# Mutations in a nanobody directed at an Agriterribacter response regulator

The site on this Agriterribacter response regulator mixes aliphatic side chains with charged groups, amides and exposed loop backbone. A binder must cover the nonpolar surface while compensating the polar groups for any water it displaces. Every structure and binding outcome described here was computed, not measured experimentally.

Target sequence: MTGKKIFILDDDRDILDSMRMVLEFKGYTIHTSASVENLKHISEKDPDLLLIDLWMSGVDGSDICRQLKNNTQTRHIPVVIISANANIKELSLNCKADGYLSKPFEIDELLSTVQRYTSNT

Starting nanobody: QVQLVESGGGLVQAGGSLRLSCAASGSVSSVAPMGWYRQAPGKQRELVATIIADFLPNYADSVKGRFTISRDNAKNTVYLQMNSLKPEDTAVYYCRHSTVIRREVYEYWGQGTQVTVSS

The predicted pose of the binder on its target:
């Protein structure tokens, strides 16, 4: 049985590895990237959820979210932004993200967020 | 330190085409956004098009279908192909680059290139 596919973009390798381990344990299929370049074919990969960290070297994750939501081939993919920024709720609205996850987060916050945005109704 | 130099502006008749170039000097990440804004006389500067990396473009509604942004990362250059030009497109066109370094946003602007579309 194929689990839900989650793509995680964060340039912090330790955070990527930690999230991958937790989510794979719960049966999700995880693809991680430290670079925006790996989004080039994201419409073909068609993940069930994108987790995007805002604080990346070279590019603001909110700009990435906005561009994905303005593209007809990618706007359907749910996007949750991740940040320690106190204004993350407003930033998520401004970039049209589907949700947000504040750092630091507990394991159950990560899992409930992922389940919320990967569930079919 | 990033310097942006625009070129390719000029005078063109309505319905014509122009291609703008913006060459970046200094250290520019291949993924950091580049783009074009314009300012007509008496109006506020407005977004025309942006691109993240070489594959994530965005366009203002007023130019969709007529303008195409592209980027050559090997040359640190972004282009704006402007087709089916209208008198309303007359403006100074500015190249913009933004990047994030150590959780701070840095923004750079070129000096602009004039585009004039005559009817």
């Amino acid at each position: 049985m194929t689990g839900k596919k989650i793509f995680i973009l964060d340039d912090d390798r330790d955070i990527l590895d930690s999230m991958r381990m937790v989510l794979e344990f719960k049966g999700y299929t995880i693809h991680t990237s430290a670079s925006v370049e790996n989004l080039k074919h994201i419409s073909e990969k068609d993940p069930d959820l994108l987790l995007i960290d805002l604080w990346m070297s070279g590019v603001d994750g909110s700009d990435i979210c906005r561009q994905l939501k303005n593209n007809t081939q990618t706007r359907h993919i749910p996007v949750v932004i991740i940040s320690a920024n106190a204004n993350i709720k407003e930033l998520s609205l401004n970039c049209k993200a589907d949700g947000y996850l504040s750092k630091p987060f507990e394991i159950d916050e990560l899992l409930s967020t992922v389940q919320r945005y990967t569930s079919n109704t | 330190q990033v310097q942006l130099v625009e070129s390719g502006g000029g005078l063109v008749q309505a319905g014509g085409s122009l291609r703008l170039s913006c060459a970046a000097s200094g250290s520019v990440s291949s993924v950091a956004p580049m783009g074009w804004y314009r300012q007509a006389p008496g109006k506020q500067r407005e977004l025309v098009a942006t691109i993240i990396a070489d594959f994530l473009p965005n366009y203002a509604d007023s130019v969709k279908g007529r303008f195409t942004i592209s980027r050559d990362n090997a040359k640190n250059t972004v282009y704006l192909q402007m087709n089916s030009l209208k008198p309303e497109d007359t403006a100074v066109y500015y190249c913009r680059h933004s990047t994030v370094i150590r959780r701070e946003v840095y923004e750079y602007w070129g000096q602009g290139t004039q585009v004039t579309v005559s009817s």

Numbering is sequential along each chain and follows no antibody scheme.

## Design 1: F55G

Once F55G was made, the nanobody was predicted to grip the target more loosely than the starting design did. Phe55 in CDR2 had rested against target Glu37, Leu39 and Lys40. The glycine variant could not be placed reliably, possibly because this patch lost its aromatic cover.

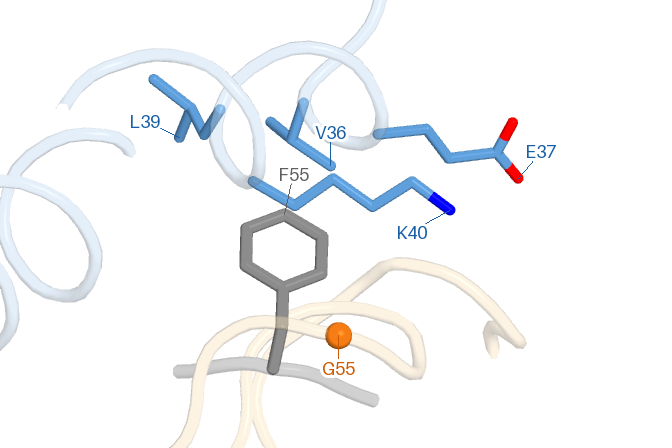
F55G, with the old side chain gray, the new residue orange, and target Val36, Glu37, Leu39 and Lys40 blue. Each close-up shows one of several predicted models, with close polar atoms joined by dashes; some don't hold up in repeat predictions, and the text doesn't count them.

## Design 2: A32L

A32L greatly impaired predicted binding. Ala32 in CDR1 had only grazed target Gly58, and leucine yielded no dependable model of the complex. There may be too little room here for a larger side chain.

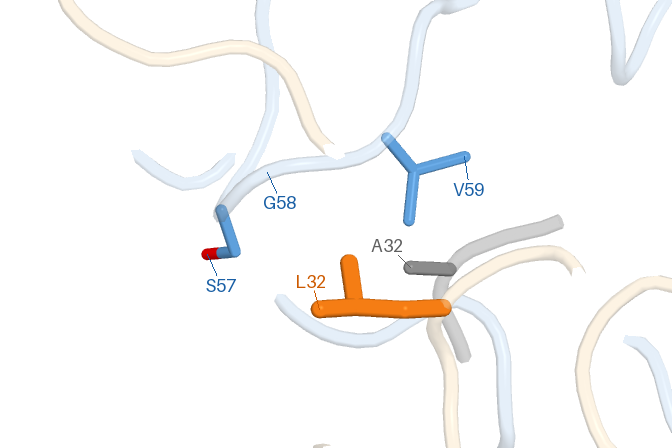
A32L beside target Ser57, Gly58 and Val59.

## Design 3: F55W and N58Y

In the F55W/N58Y variant, the modelled hold was stronger, and both CDR2 mutations were carried forward. Binder Trp55 kept target Leu39 and Lys40 while exchanging Glu37 for Val36. Tyr58 gave up asparagine's hydrogen bond to target Asn70 but lay against Arg66 as well as Gln67 and Asn70. Broader aromatic coverage may have helped, although this design did not separate the mutations.

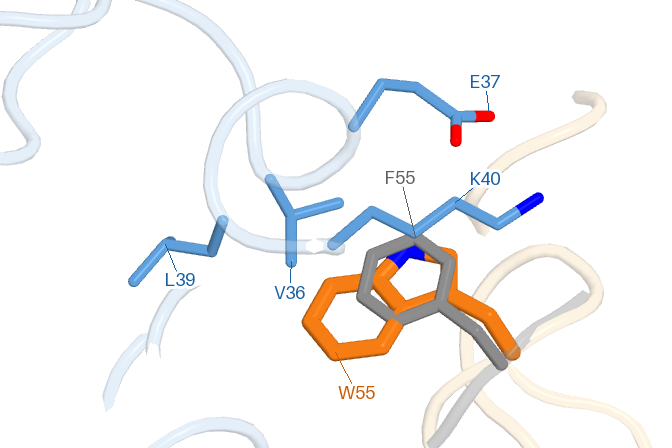
F55W beside target Val36, Glu37, Leu39 and Lys40.

## Design 4: S98K

The prediction for S98K was a gain over the best design so far, and it was retained. Ser98 in CDR3 had scarcely reached target Gly58, whereas lysine formed salt bridges with target Asp60 and Asp63. A long, positively charged side chain probably suited this acidic pair.

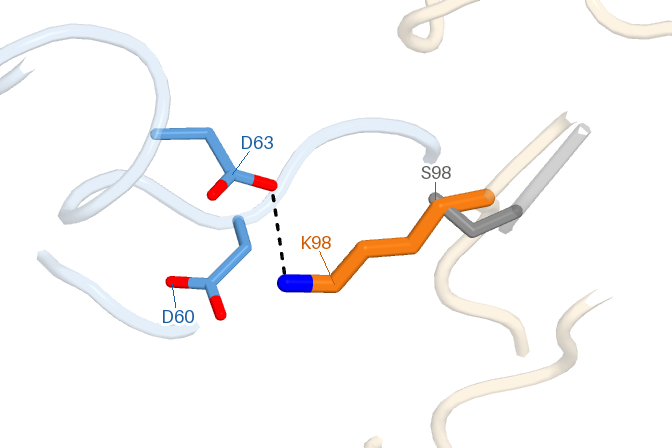
S98K beside target Asp60 and Asp63.

## Design 5: I52W

Introducing I52W gave much looser predicted binding, and it was discarded. Ile52 in CDR2 had nestled among target Val36, Val59, Asp63, Ile64 and Gln67. No reliable binding geometry emerged with tryptophan, suggesting that its rings overfilled this space.

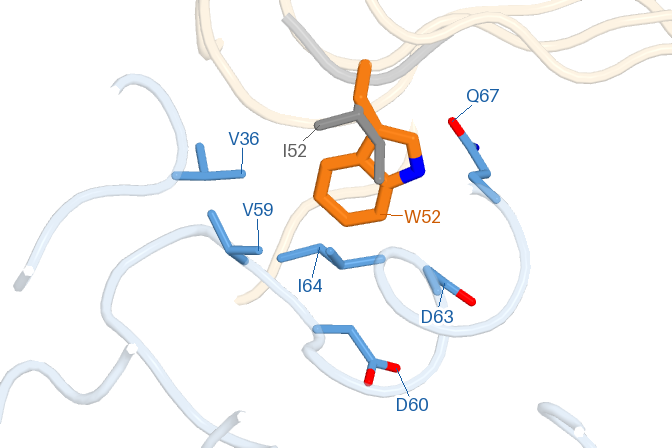
I52W among target Val36, Val59, Asp60, Asp63, Ile64 and Gln67.

## Design 6: P57Y

With P57Y in place, the computed grip was far looser, so proline stayed. Either residue at this CDR2 position made only glancing contact with target Gln67 and Asn70, which did not explain the loss. Elsewhere, binder Val31 and Trp55 lost packing against target Val59 and Val36, respectively. Proline's rigidity may have maintained the loop's shape.

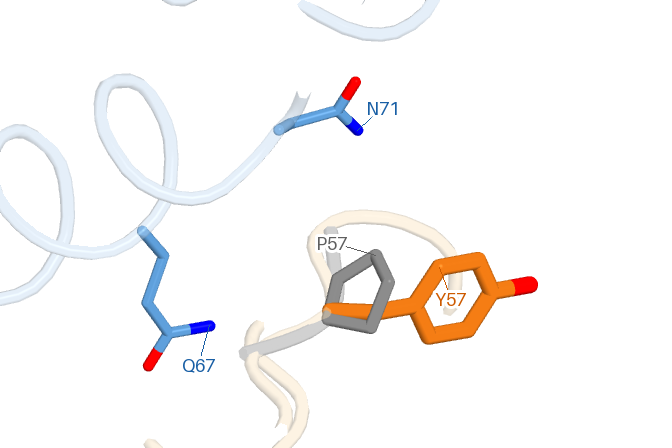
P57Y beside target Gln67 and Asn71.

## Design 7: A53I, L56M and R103L

Together, A53I, L56M and R103L severely impaired predicted binding and were dropped. In CDR2, Ile53 pressed against target Val36 and Glu37, where alanine had hardly made contact. Met56 kept the backbone hydrogen bond to target Gln67 but traded Leu68 for Leu39 and Ile64. Leu103 in CDR3 contacted target Trp55, as arginine had. These contacts identified no single cause.

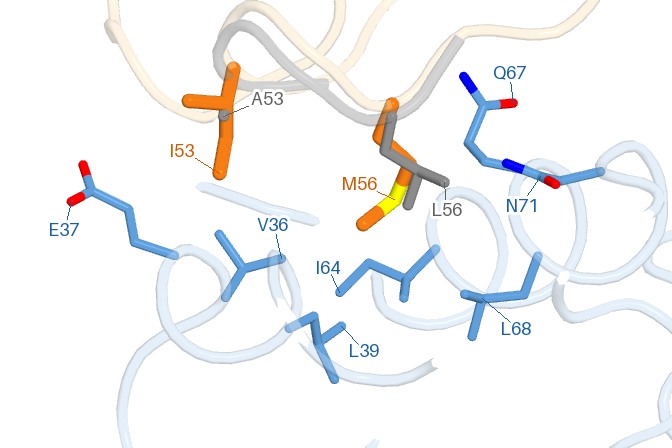
L56M and A53I near target Val36, Glu37, Leu39, Ile64, Gln67 and Leu68.

## Design 8: V100Q

In the V100Q variant, the predicted hold was essentially unchanged, and valine remained. Gln100 in CDR3 preserved the main-chain hydrogen bond with target Gly58 and added bonds to the backbone of target Leu54, Met56 and Val59. The cost of desolvating the amide may have offset them.

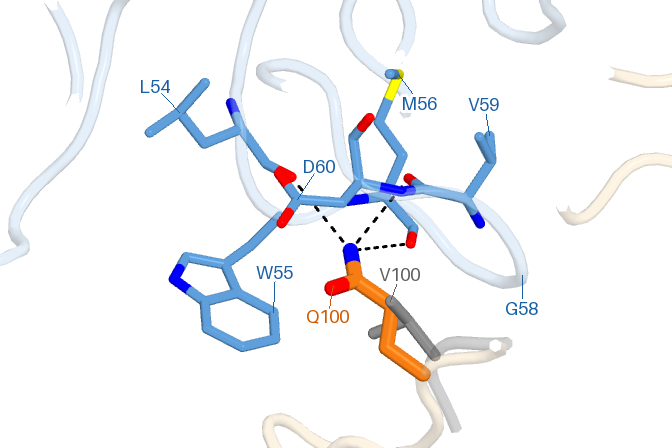
V100Q beside target Leu54, Trp55, Met56, Gly58, Val59 and Asp60.

## Design 9: A53G, W55F and Y58D

The computed result for A53G, W55F and Y58D was a large loss, and none was kept. Gly53 had no stable target contact, while Phe55 covered much the same patch as tryptophan without its hydrogen bond to target Glu37. Asp58 hydrogen-bonded to target Asn70 but lost tyrosine's contact with Arg66. Added loop flexibility or reduced aromatic surface could have contributed.

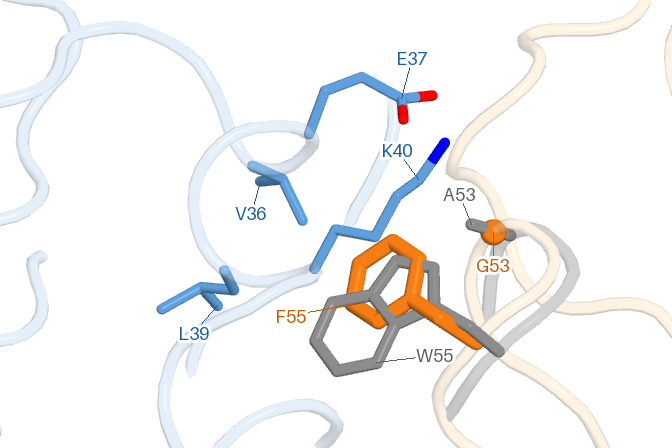
W55F and A53G near target Val36, Glu37, Leu39 and Lys40.

## Design 10: Y59L

When Y59L was introduced, predicted binding held steady, and tyrosine stayed. Both residues hydrogen-bonded to target Asn70 through the CDR2 backbone, which probably explained why the side chain mattered little.

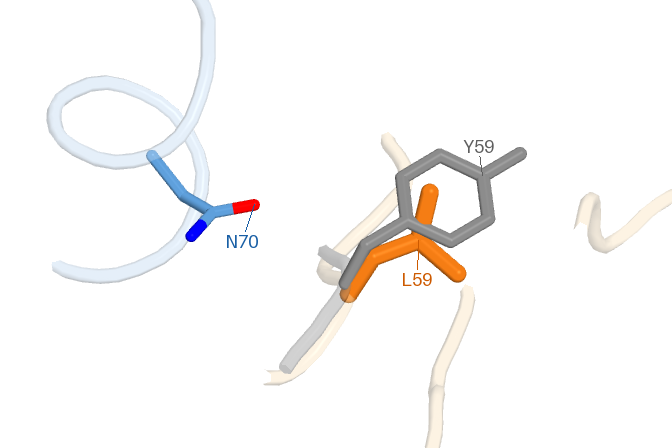
Y59L beside target Asn70.

## Design 11: A53Y

Once A53Y was made, the modelled grip was looser than that of the best design so far, and it was rejected. Tyrosine packed against and hydrogen-bonded to target Glu37, which alanine had merely brushed. However, binder Val31 lost target Glu37 and Val59, suggesting that the ring displaced useful CDR1 contacts.

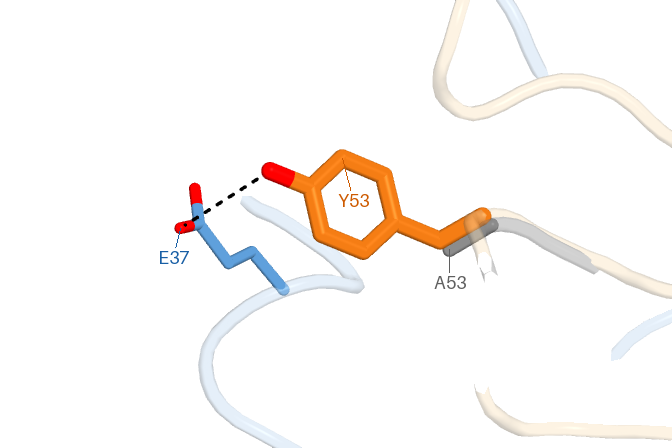
A53Y beside target Glu37.

## Design 12: T99F

T99F did not appreciably move predicted binding and was not adopted. Thr99 in CDR3 had hydrogen-bonded to the backbone of target Gly58, which phenylalanine only skimmed. That bond therefore appeared dispensable.

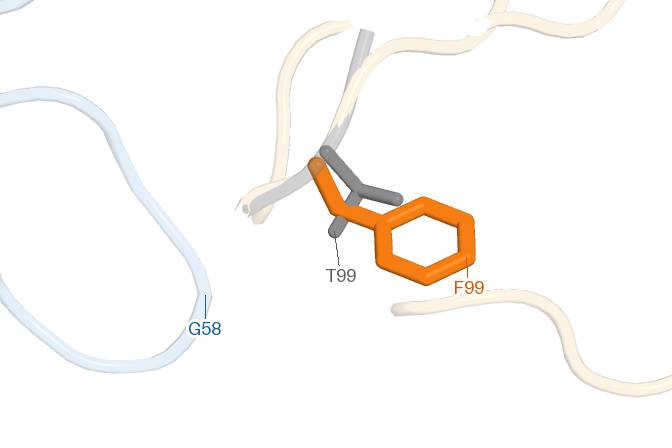
T99F beside target Gly58.

## Design 13: L56F

In the L56F variant, the computed hold was about the same, so leucine remained. Phe56 preserved the backbone hydrogen bond to target Gln67 and the packing against Gln67 and Leu68, and also reached Val36. Binder Val31 meanwhile lost target Val36 and Glu37, perhaps cancelling any benefit.

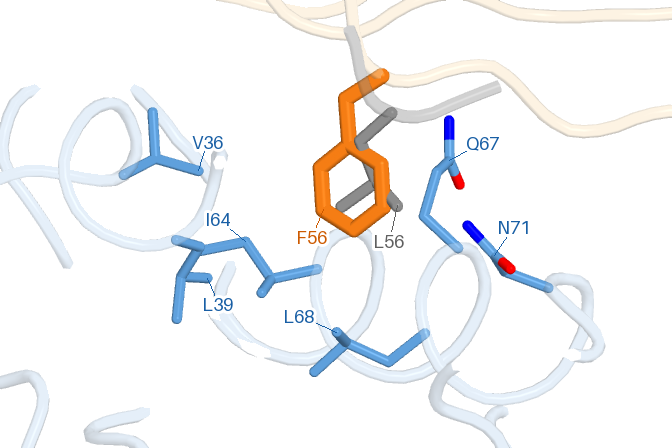
L56F near target Val36, Leu39, Ile64, Gln67 and Leu68.

## Design 14: W55F

The prediction for W55F was no clear change, and tryptophan stayed. Phenylalanine lost target Val36 but covered Glu37, Leu39 and Lys40, so either aromatic residue seemed adequate. By inference, N58Y may have mattered more in design 3, and W55F alone was unlikely to explain design 9.

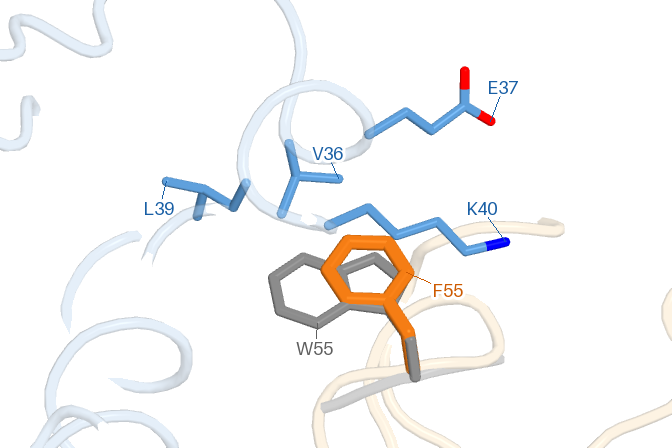
W55F beside target Val36, Glu37, Leu39 and Lys40.

## Design 15: P33L, Y58N and K98S

Introducing P33L, Y58N and K98S loosened predicted binding, and all were discarded. Leu33 in CDR1 lay against target Asp63, as proline had. Asn58 hydrogen-bonded to target Gln67 and Asn70 but no longer reached Arg66, and Ser98 forfeited the salt bridges to target Asp60 and Asp63. Given design 4, losing lysine probably contributed.

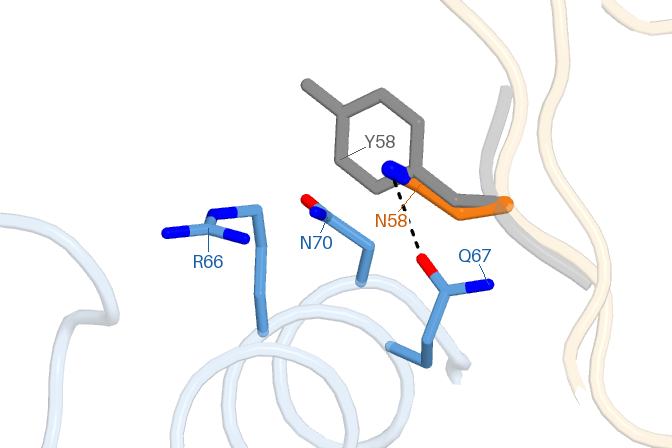
Y58N beside target Arg66, Gln67 and Asn70.

## Design 16: V31I, P33N and V100Q

Once V31I, P33N and V100Q were made, the nanobody was predicted to grip more tightly than the best design so far, and all were carried forward. Ile31 kept target Val36 and Glu37 while exchanging Val59 for Gly58. Asn33 replaced proline's packing against target Asp63 with hydrogen bonds to Asp63 and Gln67, and Gln100 added one to the backbone of target Leu54. Because V100Q alone had been neutral, the gain plausibly involved the CDR1 mutations or the combination.

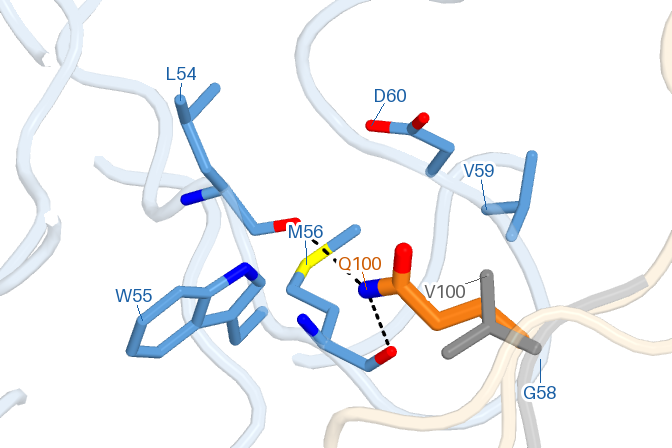
V100Q near target Leu54, Trp55, Met56, Gly58, Val59 and Asp60.

## Design 17: I52L and T99S

I52L with T99S impaired modelled binding, and neither was kept. Leu52 met the same target residues as isoleucine, and Ser99, like threonine, only grazed target Gly58, so the contacts left the loss unexplained. Since binder position 99 had tolerated phenylalanine, leucine's different branching was the likelier cause.

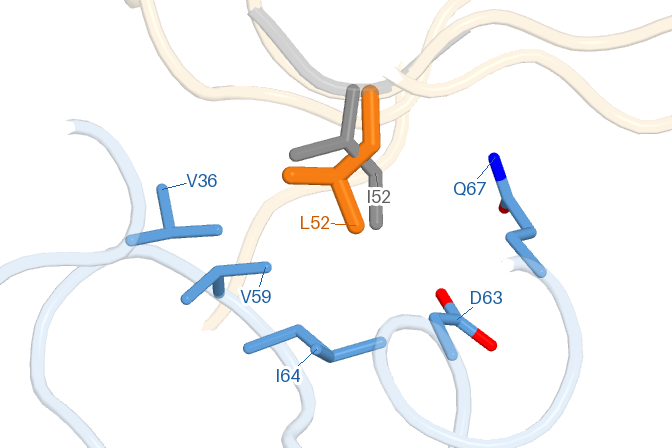
I52L among target Val36, Val59, Asp63, Ile64 and Gln67.

## Design 18: W55S and P57L

In the W55S/P57L variant, the predicted hold was far weaker, and both mutations were dropped. Binder Trp55 had covered target Val36, Leu39 and Lys40, while Pro57 lay at the fringe of target Gln67, Asn70 and Asn71. The new complex could not be modelled with confidence. Losing either the aromatic ring or the proline could have been responsible.

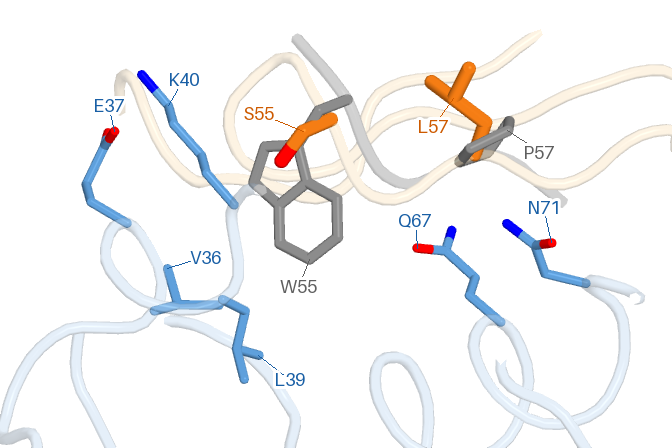
W55S and P57L near target Val36, Glu37, Leu39, Lys40, Gln67 and Asn71.

## Combined mutations: V31I, P33N, F55W, N58Y, S98K and V100Q

Design 16 was the best overall, with a confidently modelled interface and predicted binding far better than that of the starting nanobody.

Final sequence: QVQLVESGGGLVQAGGSLRLSCAASGSVSSIANMGWYRQAPGKQRELVATIIADWLPYYADSVKGRFTISRDNAKNTVYLQMNSLKPEDTAVYYCRHKTQIRREVYEYWGQGTQVTVSS

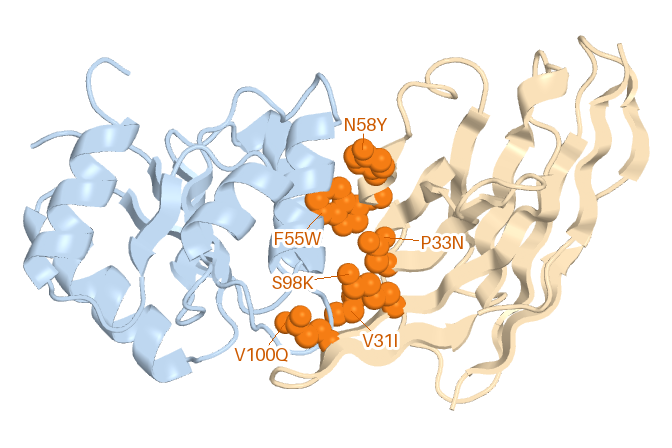
The whole final complex, with the target pale blue, the nanobody pale orange and side chains differing from the start as orange spheres.

In CDR2, the predictions favored isoleucine at 52 against the target's aliphatic patch, an aromatic residue at 55 over target Leu39 and Lys40, proline at 57, and probably tyrosine at 58 along target Arg66, Gln67 and Asn70. In CDR3, they favored lysine at 98 opposite target Asp60 and Asp63. Binder Ile31, Asn33 and Gln100 were favored as a set, combining nonpolar packing with amide hydrogen bonds. Binder positions 56, 59 and 100 bonded through their backbones and, like 99, tolerated the single substitutions tried.

The predictions disfavored bulky residues at binder positions 32 and 53, enlarging or probably reshaping Ile52, removing the ring at 55, and replacing Pro57. Extra hydrogen bonds alone did not ensure a predicted gain.